# Mutating a minibinder against the YjeF N-terminal domain of Nnr

The target is the YjeF N-terminal domain of the bifunctional NAD(P)H-hydrate repair enzyme Nnr from Gloeobacter violaceus.

Target sequence: VQQLEAALFAAGMPVEALMEKAGLRLAAAIAADYPAGGYPRVGVLVGPGHNGGDALVVARELWLVGRSVQVFCPRPPIKPLARAHLDYFQSLGGRVHTGAVPEEPGVDLWVDGLFGFGLERPVAEPYAGLMAQVNASGVPVAAVDLPSGLSSETGEALGGLAVRAARTYCLGLWKRGLWQDAALDWLGVPVRLEIGFSEAQVR

Starting binder sequence: MSKIRFVPSSEFRGLSFREFVSRIRSRFNVTAIEDRIGASEEYPNRDYLVVRTKDGDLVVIDISGLFSTR

Predicted complex (target, then binder):
Amino acid sequence: VQQLEAALFAAGMPVEALMEKAGLRLAAAIAADYPAGGYPRVGVLVGPGHNGGDALVVARELWLVGRSVQVFCPRPPIKPLARAHLDYFQSLGGRVHTGAVPEEPGVDLWVDGLFGFGLERPVAEPYAGLMAQVNASGVPVAAVDLPSGLSSETGEALGGLAVRAARTYCLGLWKRGLWQDAALDWLGVPVRLEIGFSEAQVR
Amino acid sequence: MSKIRFVPSSEFRGLSFREFVSRIRSRFNVTAIEDRIGASEEYPNRDYLVVRTKDGDLVVIDISGLFSTR
Repeated sequence: VQQLEAALFAAGMPVEALMEKAGLRLAAAIAADYPAGGYPRVGVLVGPGHNGGDALVVARELWLVGRSVQVFCPRPPIKPLARAHLDYFQSLGGRVHTGAVPEEPGVDLWVDGLFGFGLERPVAEPYAGLMAQVNASGVPVAAVDLPSGLSSETGEALGGLAVRAARTYCLGLWKRGLWQDAALDWLGVPVRLEIGFSEAQVR
Repeated sequence: MSKIRFVPSSEFRGLSFREFVSRIRSRFNVTAIEDRIGASEEYPNRDYLVVRTKDGDLVVIDISGLFSTR
């Protein structure tokens, strides 16, 4: 997956364009699966990297159609593109929470954008505590790409902690970890969103 | 020499994701579930799952339309 993304970028696909494409498809799928009538208040969890950027595009799109959206970003994203999306969401009047998340944040659906593929170590604070809080909330989670804390290779919850998703929206290619027995209790209902890889690029 | 088997998606219609994983493991005596094989002259469909059996054979399963959105 990392090699395929690198090949796309080397061939001229802008990172910004790919993120926008993925985020728009995510937002449409999440909105269809979790309509406002049943899930009026959306909480979007944003990690430091591009997974957080994808989730921020979701936050933006849901906000623009009038959904109640709050972004929870314990530490500002390190990646410039994700930071730009965070800033833009705020410029639209969107509410961003930094630091600790309230025990009862007023959320009917979580969008998990904390960590995607490439995670190799157990998740550290402040994200680990937040993940445990989300799991204890009883609120369904829509995971971006894969549940945060899960190994994209083995499907194991690194350090025994991952987000427990109601649905997992796998972006582009299936990650090998999602098919493993270890992942089954974390994934909920997995769905793959096509983001436009050609057969030649996948070869 | 290892064999390669192709299995169409129609054999798994209506199964949940959990049921599907359980079924392929039991049916093919799976030792590993691998990532998708990239497109090739022999596997032109982009939505394949590849599993390896205990005998070392490969089973290429067409999963097109099973767990995807349009």

All structures and effects on binding here are computed rather than measured, so they may be mistaken.

## F17L, D47L, I63W

Q: What do F17L in the binder's helix, D47L in its third strand and I63W in a loop achieve?

A: There is no predicted change. Neither the start nor this variant docks convincingly, so no contacts can be compared. The start remains the incumbent, the best design so far.

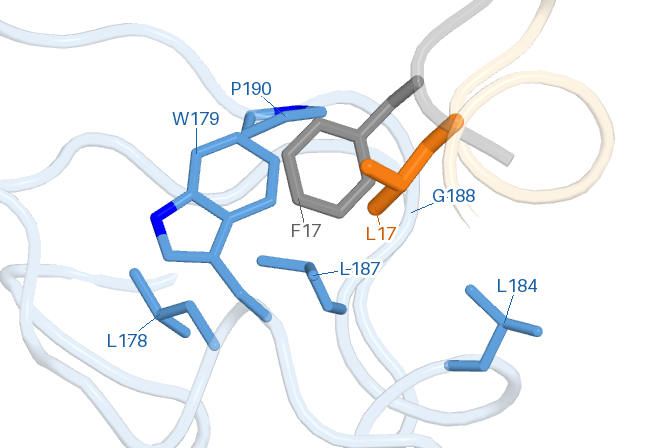
F17L, with the old side chain gray, the new one orange and target residues, including W179, L184 and P190, blue. Only one of the repeated predictions is pictured each time, with dashes for its possible hydrogen bonds; the description keeps to bonds found in a majority of the models.

## A32P, E34R, A39P

Q: How does the binder fare with A32P and E34R in its second strand and A39P in a loop?

A: The prediction stays just as poor. Prolines restrict the backbone and E34R reverses a charge, but no reliable binding mode emerges, and the mutations are dropped.

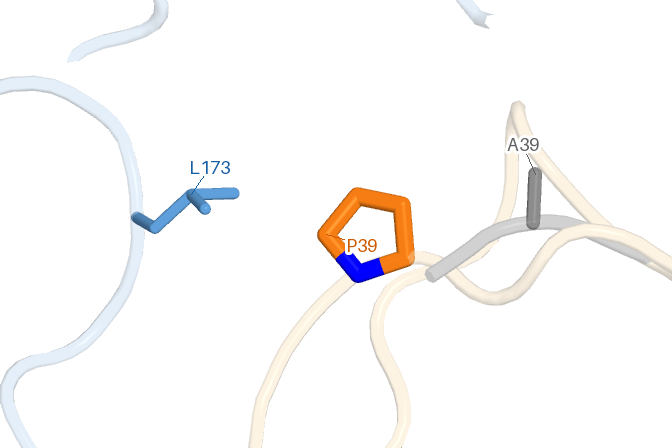
A39P near target L173, with the old binder overlaid on the new pose.

## I33E, R46L, F67N

Q: What follows from the strand mutations I33E and R46L and the loop mutation F67N?

A: Neither a gain nor a loss is predicted. Redistributing polar and hydrophobic side chains this way leaves the binder's placement uncertain, so the incumbent stays.

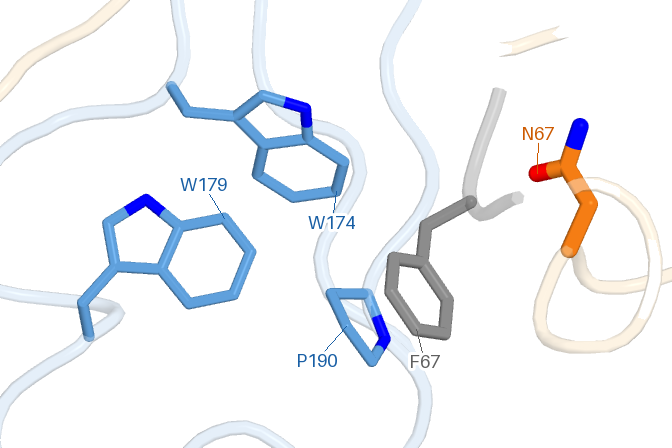
F67N beside target W174, W179 and P190.

## V21L, N29D, S68T

Q: What happens with V21L in the helix and N29D and S68T in loops?

A: A predicted gain makes this variant the incumbent. The binder now has a credible placement, with its L21 against L184 in a target helix and its T68 against R192 in a target strand. Leucine's longer reach may help it meet that hydrophobic surface. Binder D29 makes no lasting contact, though none of the mutations is tested alone.

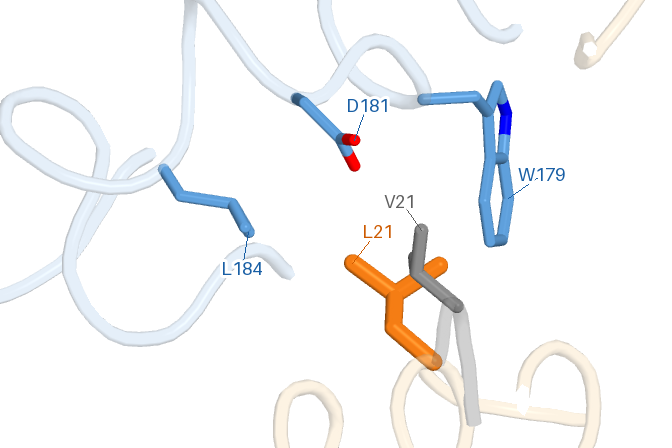
V21L with target W179, D181 and L184.

## F17H, D47E, T69I

Q: How do F17H in the helix, D47E in the third strand and T69I in the C-terminal tail affect the design?

A: They bring a predicted loss and are discarded. In the incumbent, F17 nestles among target W179, L184, L187 and P190, D47 forms a salt bridge with target R192, and the T69 backbone hydrogen-bonds to that of target R192 and E194. The variant cannot be placed reliably, so the contacts do not reveal which mutation is responsible.

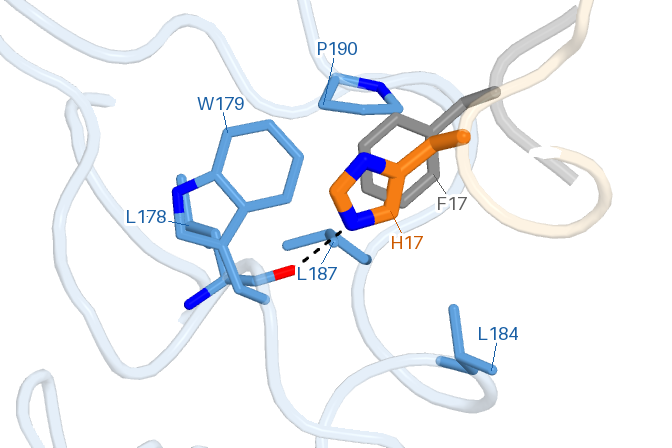
F17H among target L178, W179, L184, L187 and P190.

## S22R, R27E, A39L

Q: What comes of S22R and R27E in the helix together with A39L in a loop?

A: The result is probably a predicted loss, and the incumbent stands. Binder S22 and R27 have no persistent partners, and A39 only grazes target E199 and R203. Such sparse contacts do not explain why the variant's docking becomes uncertain.

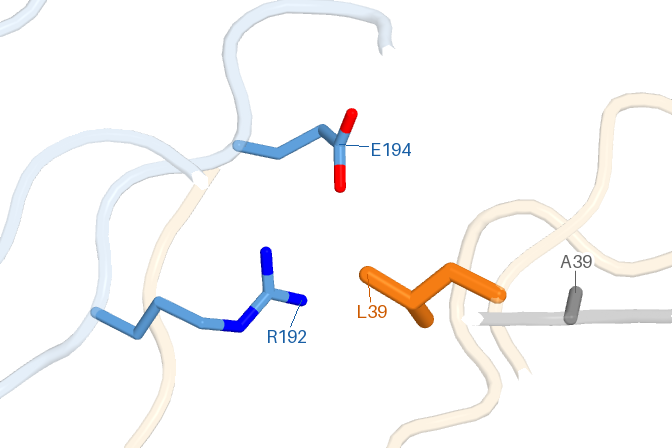
A39L near target R192 and E194, with the old binder overlaid on the new pose.

## F17H, E34D, D35P

Q: What if the helix mutation F17H is combined with E34D and D35P in the second strand?

A: The predicted gain is large, and all three are carried forward. Binder H17 keeps phenylalanine's contacts with target W179, L187 and P190 and adds a hydrogen bond to the target's L178 backbone. The shorter D34 forms a salt bridge with target R176, which E34 only brushes. P35 rests against target W174, R176 and W179, where D35 has no stable partner; proline's nonpolar ring plausibly suits the tryptophans.

Nearby, binder I33 trades contact with target W179 for a backbone hydrogen bond to Q180, while the tail gives up some contact with target R192. Since F17H also appears in a losing variant, its companions evidently matter.

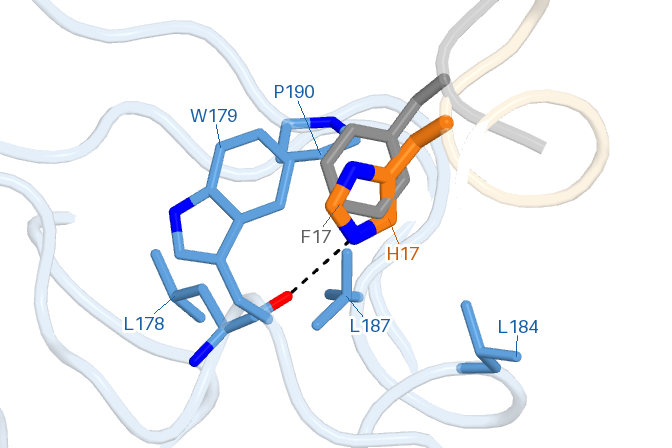
F17H surrounded by target L178, W179, L184, L187 and P190.

## A39R, R70M

Q: What is the effect of A39R in a loop and R70M at the C-terminus?

A: The prediction is essentially level, so neither is kept. Binder R39 replaces a backbone hydrogen bond to target E199 with a salt bridge, and M70 settles against target A29 and L193. However, binder F67 loses its backbone bond to target R192, and T69 leaves target V191 and L193. These shifts may cancel.

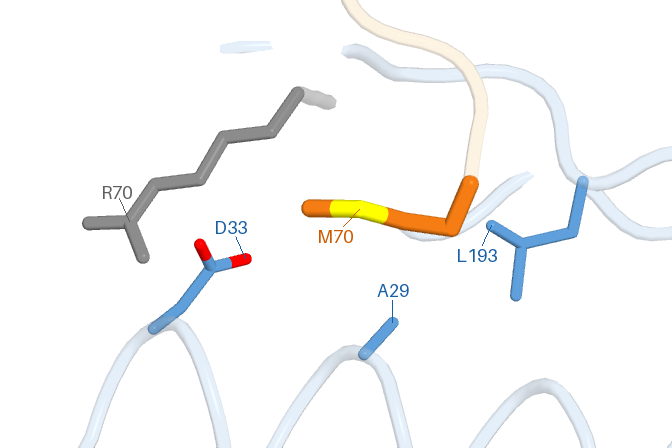
R70M with target A29, D33 and L193, the old binder superimposed on the new pose.

## H17F, D29N, P35S

Q: How does the design respond to H17F in the helix, D29N in a loop and P35S in the second strand?

A: It suffers a large predicted loss, leaving the incumbent in place. Binder F17 still fills the hydrophobic patch, but its ring cannot hydrogen-bond to target L178. S35 gains a bond to the target's W174 backbone but lacks proline's contact with R176, and position 29 remains unengaged. Binder L21 also loses target L184, and I33 its bond to target Q180. This suggests that H17, P35 or both matter.

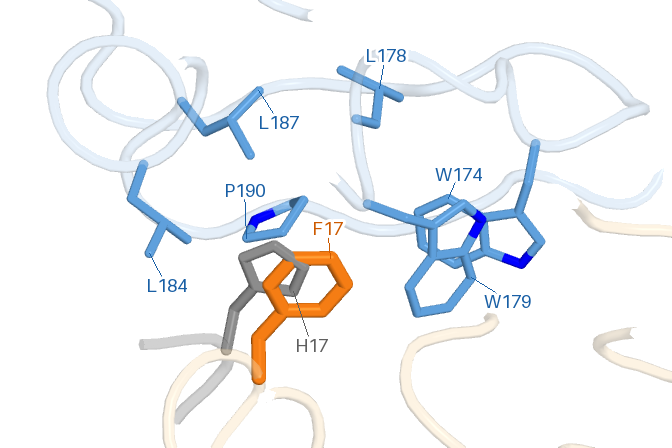
H17F with target residues including W174, L178, W179 and P190.

## L58I, T69I

Q: What do L58I in the fourth strand and T69I in the tail do?

A: They give a slight predicted gain and join the incumbent. Binder I69 lies against target V191 and L193, as threonine does, and restores backbone hydrogen bonds to R192 and E194. Isoleucine is β-branched and hydrophobic, which may suit pairing with this target strand. Position 58 stays off the interface, although an indirect contribution is possible.

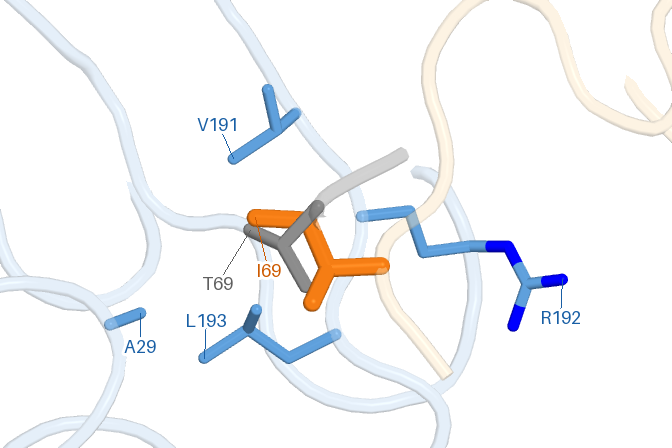
T69I alongside target A29, V191, R192 and L193.

## T31K, A39L, R46K

Q: Where do the strand mutations T31K and R46K and the loop mutation A39L leave the design?

A: It ends in a predicted near tie, and the incumbent is retained. None of the new side chains holds on to the target. Elsewhere, binder H17 picks up target L184 and P44 picks up target E199, but I37, F67 and T68 lose contacts with target R192.

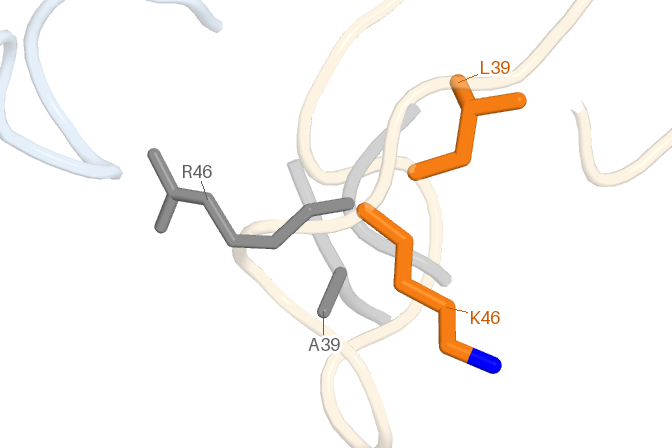
A39L and R46K, with the old binder overlaid on the new pose and no target residue close enough to draw.

## H17W, F67D, T68L

Q: What results from H17W in the helix with F67D and T68L in the tail?

A: A large predicted loss rules this variant out, and it no longer docks reliably. In the incumbent, H17 bonds to the target's L178 backbone, F67 lies against target W174 and W179, and T68 meets target R192. Tryptophan may be too bulky at position 17, and aspartate seems a poor partner for aromatic rings, but the effects cannot be separated.

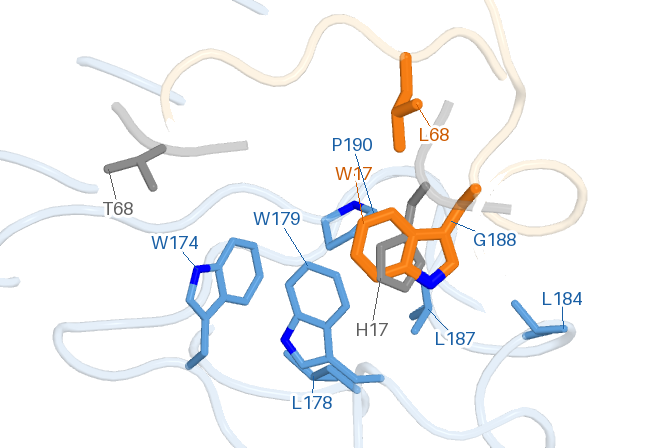
H17W and T68L with target residues including W174, L178, W179 and P190.

## S9A, A32S, R36A

Q: How do S9A in a loop and A32S and R36A in the second strand play out?

A: A small predicted gain carries all three forward. None of these positions contacts the target consistently, before or after, so any effect is presumably indirect. Binder N45 gains a hydrogen bond to the target's E199 backbone and R70 a salt bridge to target E194, while I37 loses target R192 and D47 its bond to target W174.

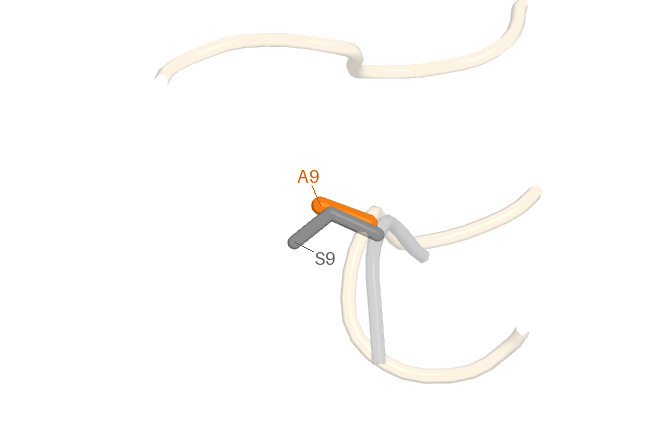
S9A, with no target residue near enough to show.

## R25Y, I33S, I37L

Q: What happens when R25Y in the helix accompanies I33S and I37L in the second strand?

A: The outcome is a predicted loss, and none is kept. Binder Y25 and S33 both hydrogen-bond to the target's W179 backbone, Y25 also bonds to target Q180, and L37 reaches target V202. Against that, the R25 salt bridge to target D181 disappears, as do the contacts of binder F67 with target W174 and R192. The new hydrogen bonds apparently do not make up for what is displaced.

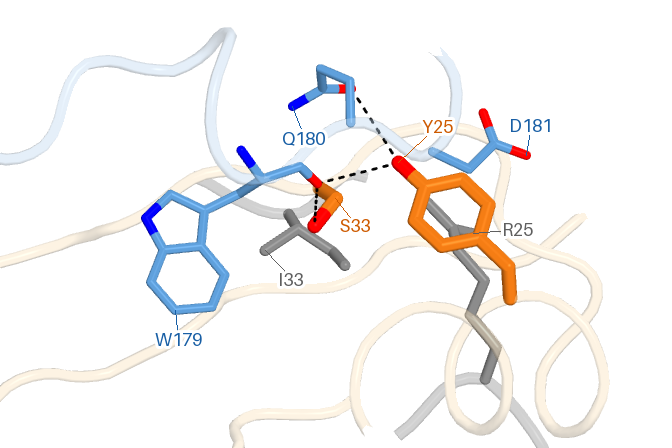
R25Y and I33S beside target W179, Q180 and D181.

## R25Y, D47H, T68Y

Q: What if R25Y comes instead with D47H in the third strand and T68Y in the tail?

A: Little changes in the prediction, so the incumbent stays. The salt bridges to target D181 and R192 go, but binder H47 lies against target W174 and hydrogen-bonds to R192. Binder Y68 meets target V191 and takes over F67's backbone bond to R192. These contacts may compensate for the missing charge pairs.

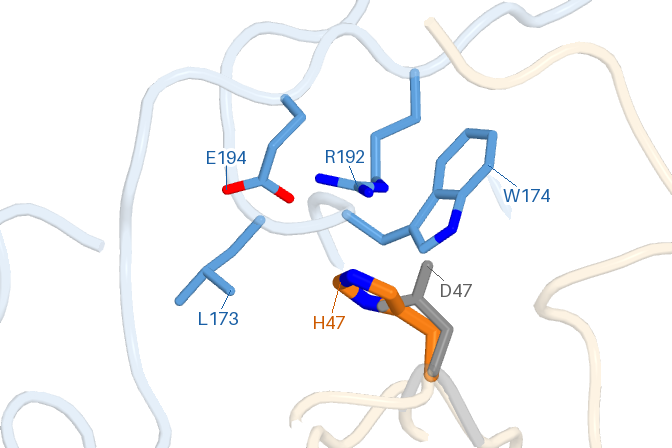
D47H with target L173, W174, R192 and E194.

## R18K, I69L, R70H

Q: How does a variant with R18K in the helix and I69L and R70H in the tail compare?

A: It is predicted to be about even and is set aside. Binder K18 only skims target L184, losing arginine's hydrogen bond there and its salt bridge to target D185. L69 keeps the backbone pairing but loses target V191, and H70 touches target E194 without a salt bridge. New contacts elsewhere, such as a backbone bond from binder A39 to target R203, may offset this.

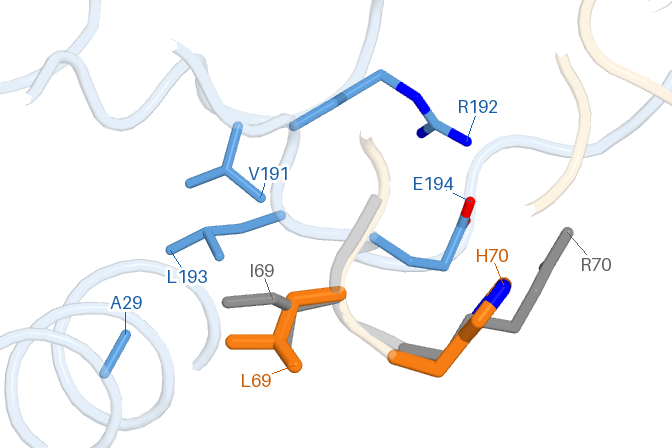
I69L and R70H near target A29, V191, R192, L193 and E194.

## S2K, T31E, D47E

Q: What comes of S2K near the N-terminus with the strand mutations T31E and D47E?

A: With a slight predicted gain, this variant becomes the incumbent. Binder E47 keeps the salt bridge to target R192 and adds a hydrogen bond to W174, perhaps through its longer reach. Binder T68 also bonds to R192, while R70 loses its salt bridge to target E194. K2 and E31 have no regular target partners, but E47 cannot be given sole credit.

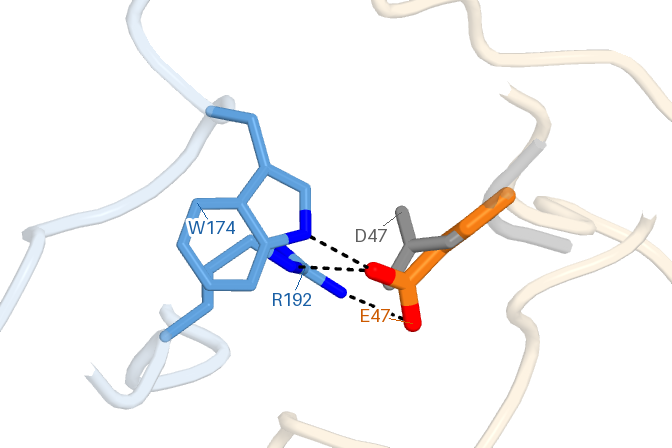
D47E with target W174 and R192.

## What the target wants from a binder

This last incumbent is the best design overall, a large predicted gain over the start, with an interface modelled at moderate confidence. It contains F17H, D47E and T69I, which together give a predicted loss in an earlier background.

Final binder sequence: MKKIRFVPASEFRGLSHREFLSRIRSRFDVESIDPAIGASEEYPNREYLVVRTKDGDIVVIDISGLFTIR

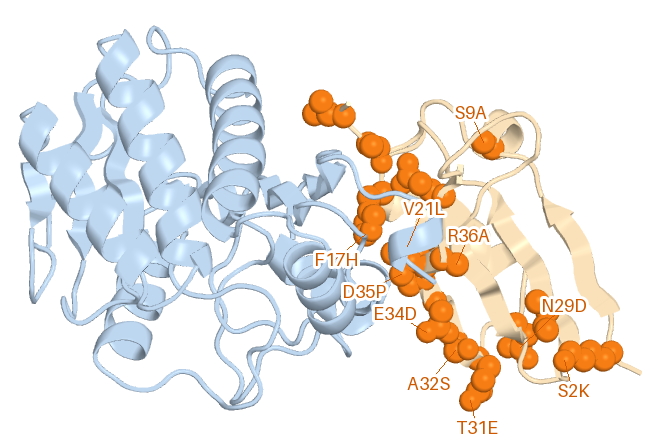
The final complex, with the target pale blue, the binder pale orange and side chains that differ from the start as orange spheres.

The predictions favor a binder that covers the hydrophobic surface around target W174, W179 and L184 with nonpolar side chains, here F20, L21, P35, L49, I63 and F67. The strongest support is for proline at binder position 35 together with histidine at 17, whose compact ring can both pack and hydrogen-bond to the target's L178 backbone. They also favor a tail whose backbone pairs with target R192 and E194, with threonine at 68 against R192 and a hydrophobic residue such as isoleucine at 69 over target V191 and L193.

Around this core, the preferred design matches charges: binder R18 and R25 face target D185 and D181, and binder D34 and E47 face target R176 and R192. Some of these salt bridges appear replaceable when other contacts form.

The predictions disfavor removing binder H17 and P35 together, combining a bulkier residue at 17 with an acid at 67, and pairing tyrosine at 25 with serine at 33. Each warning comes from mutations made in groups, so it applies most firmly to the combinations tried.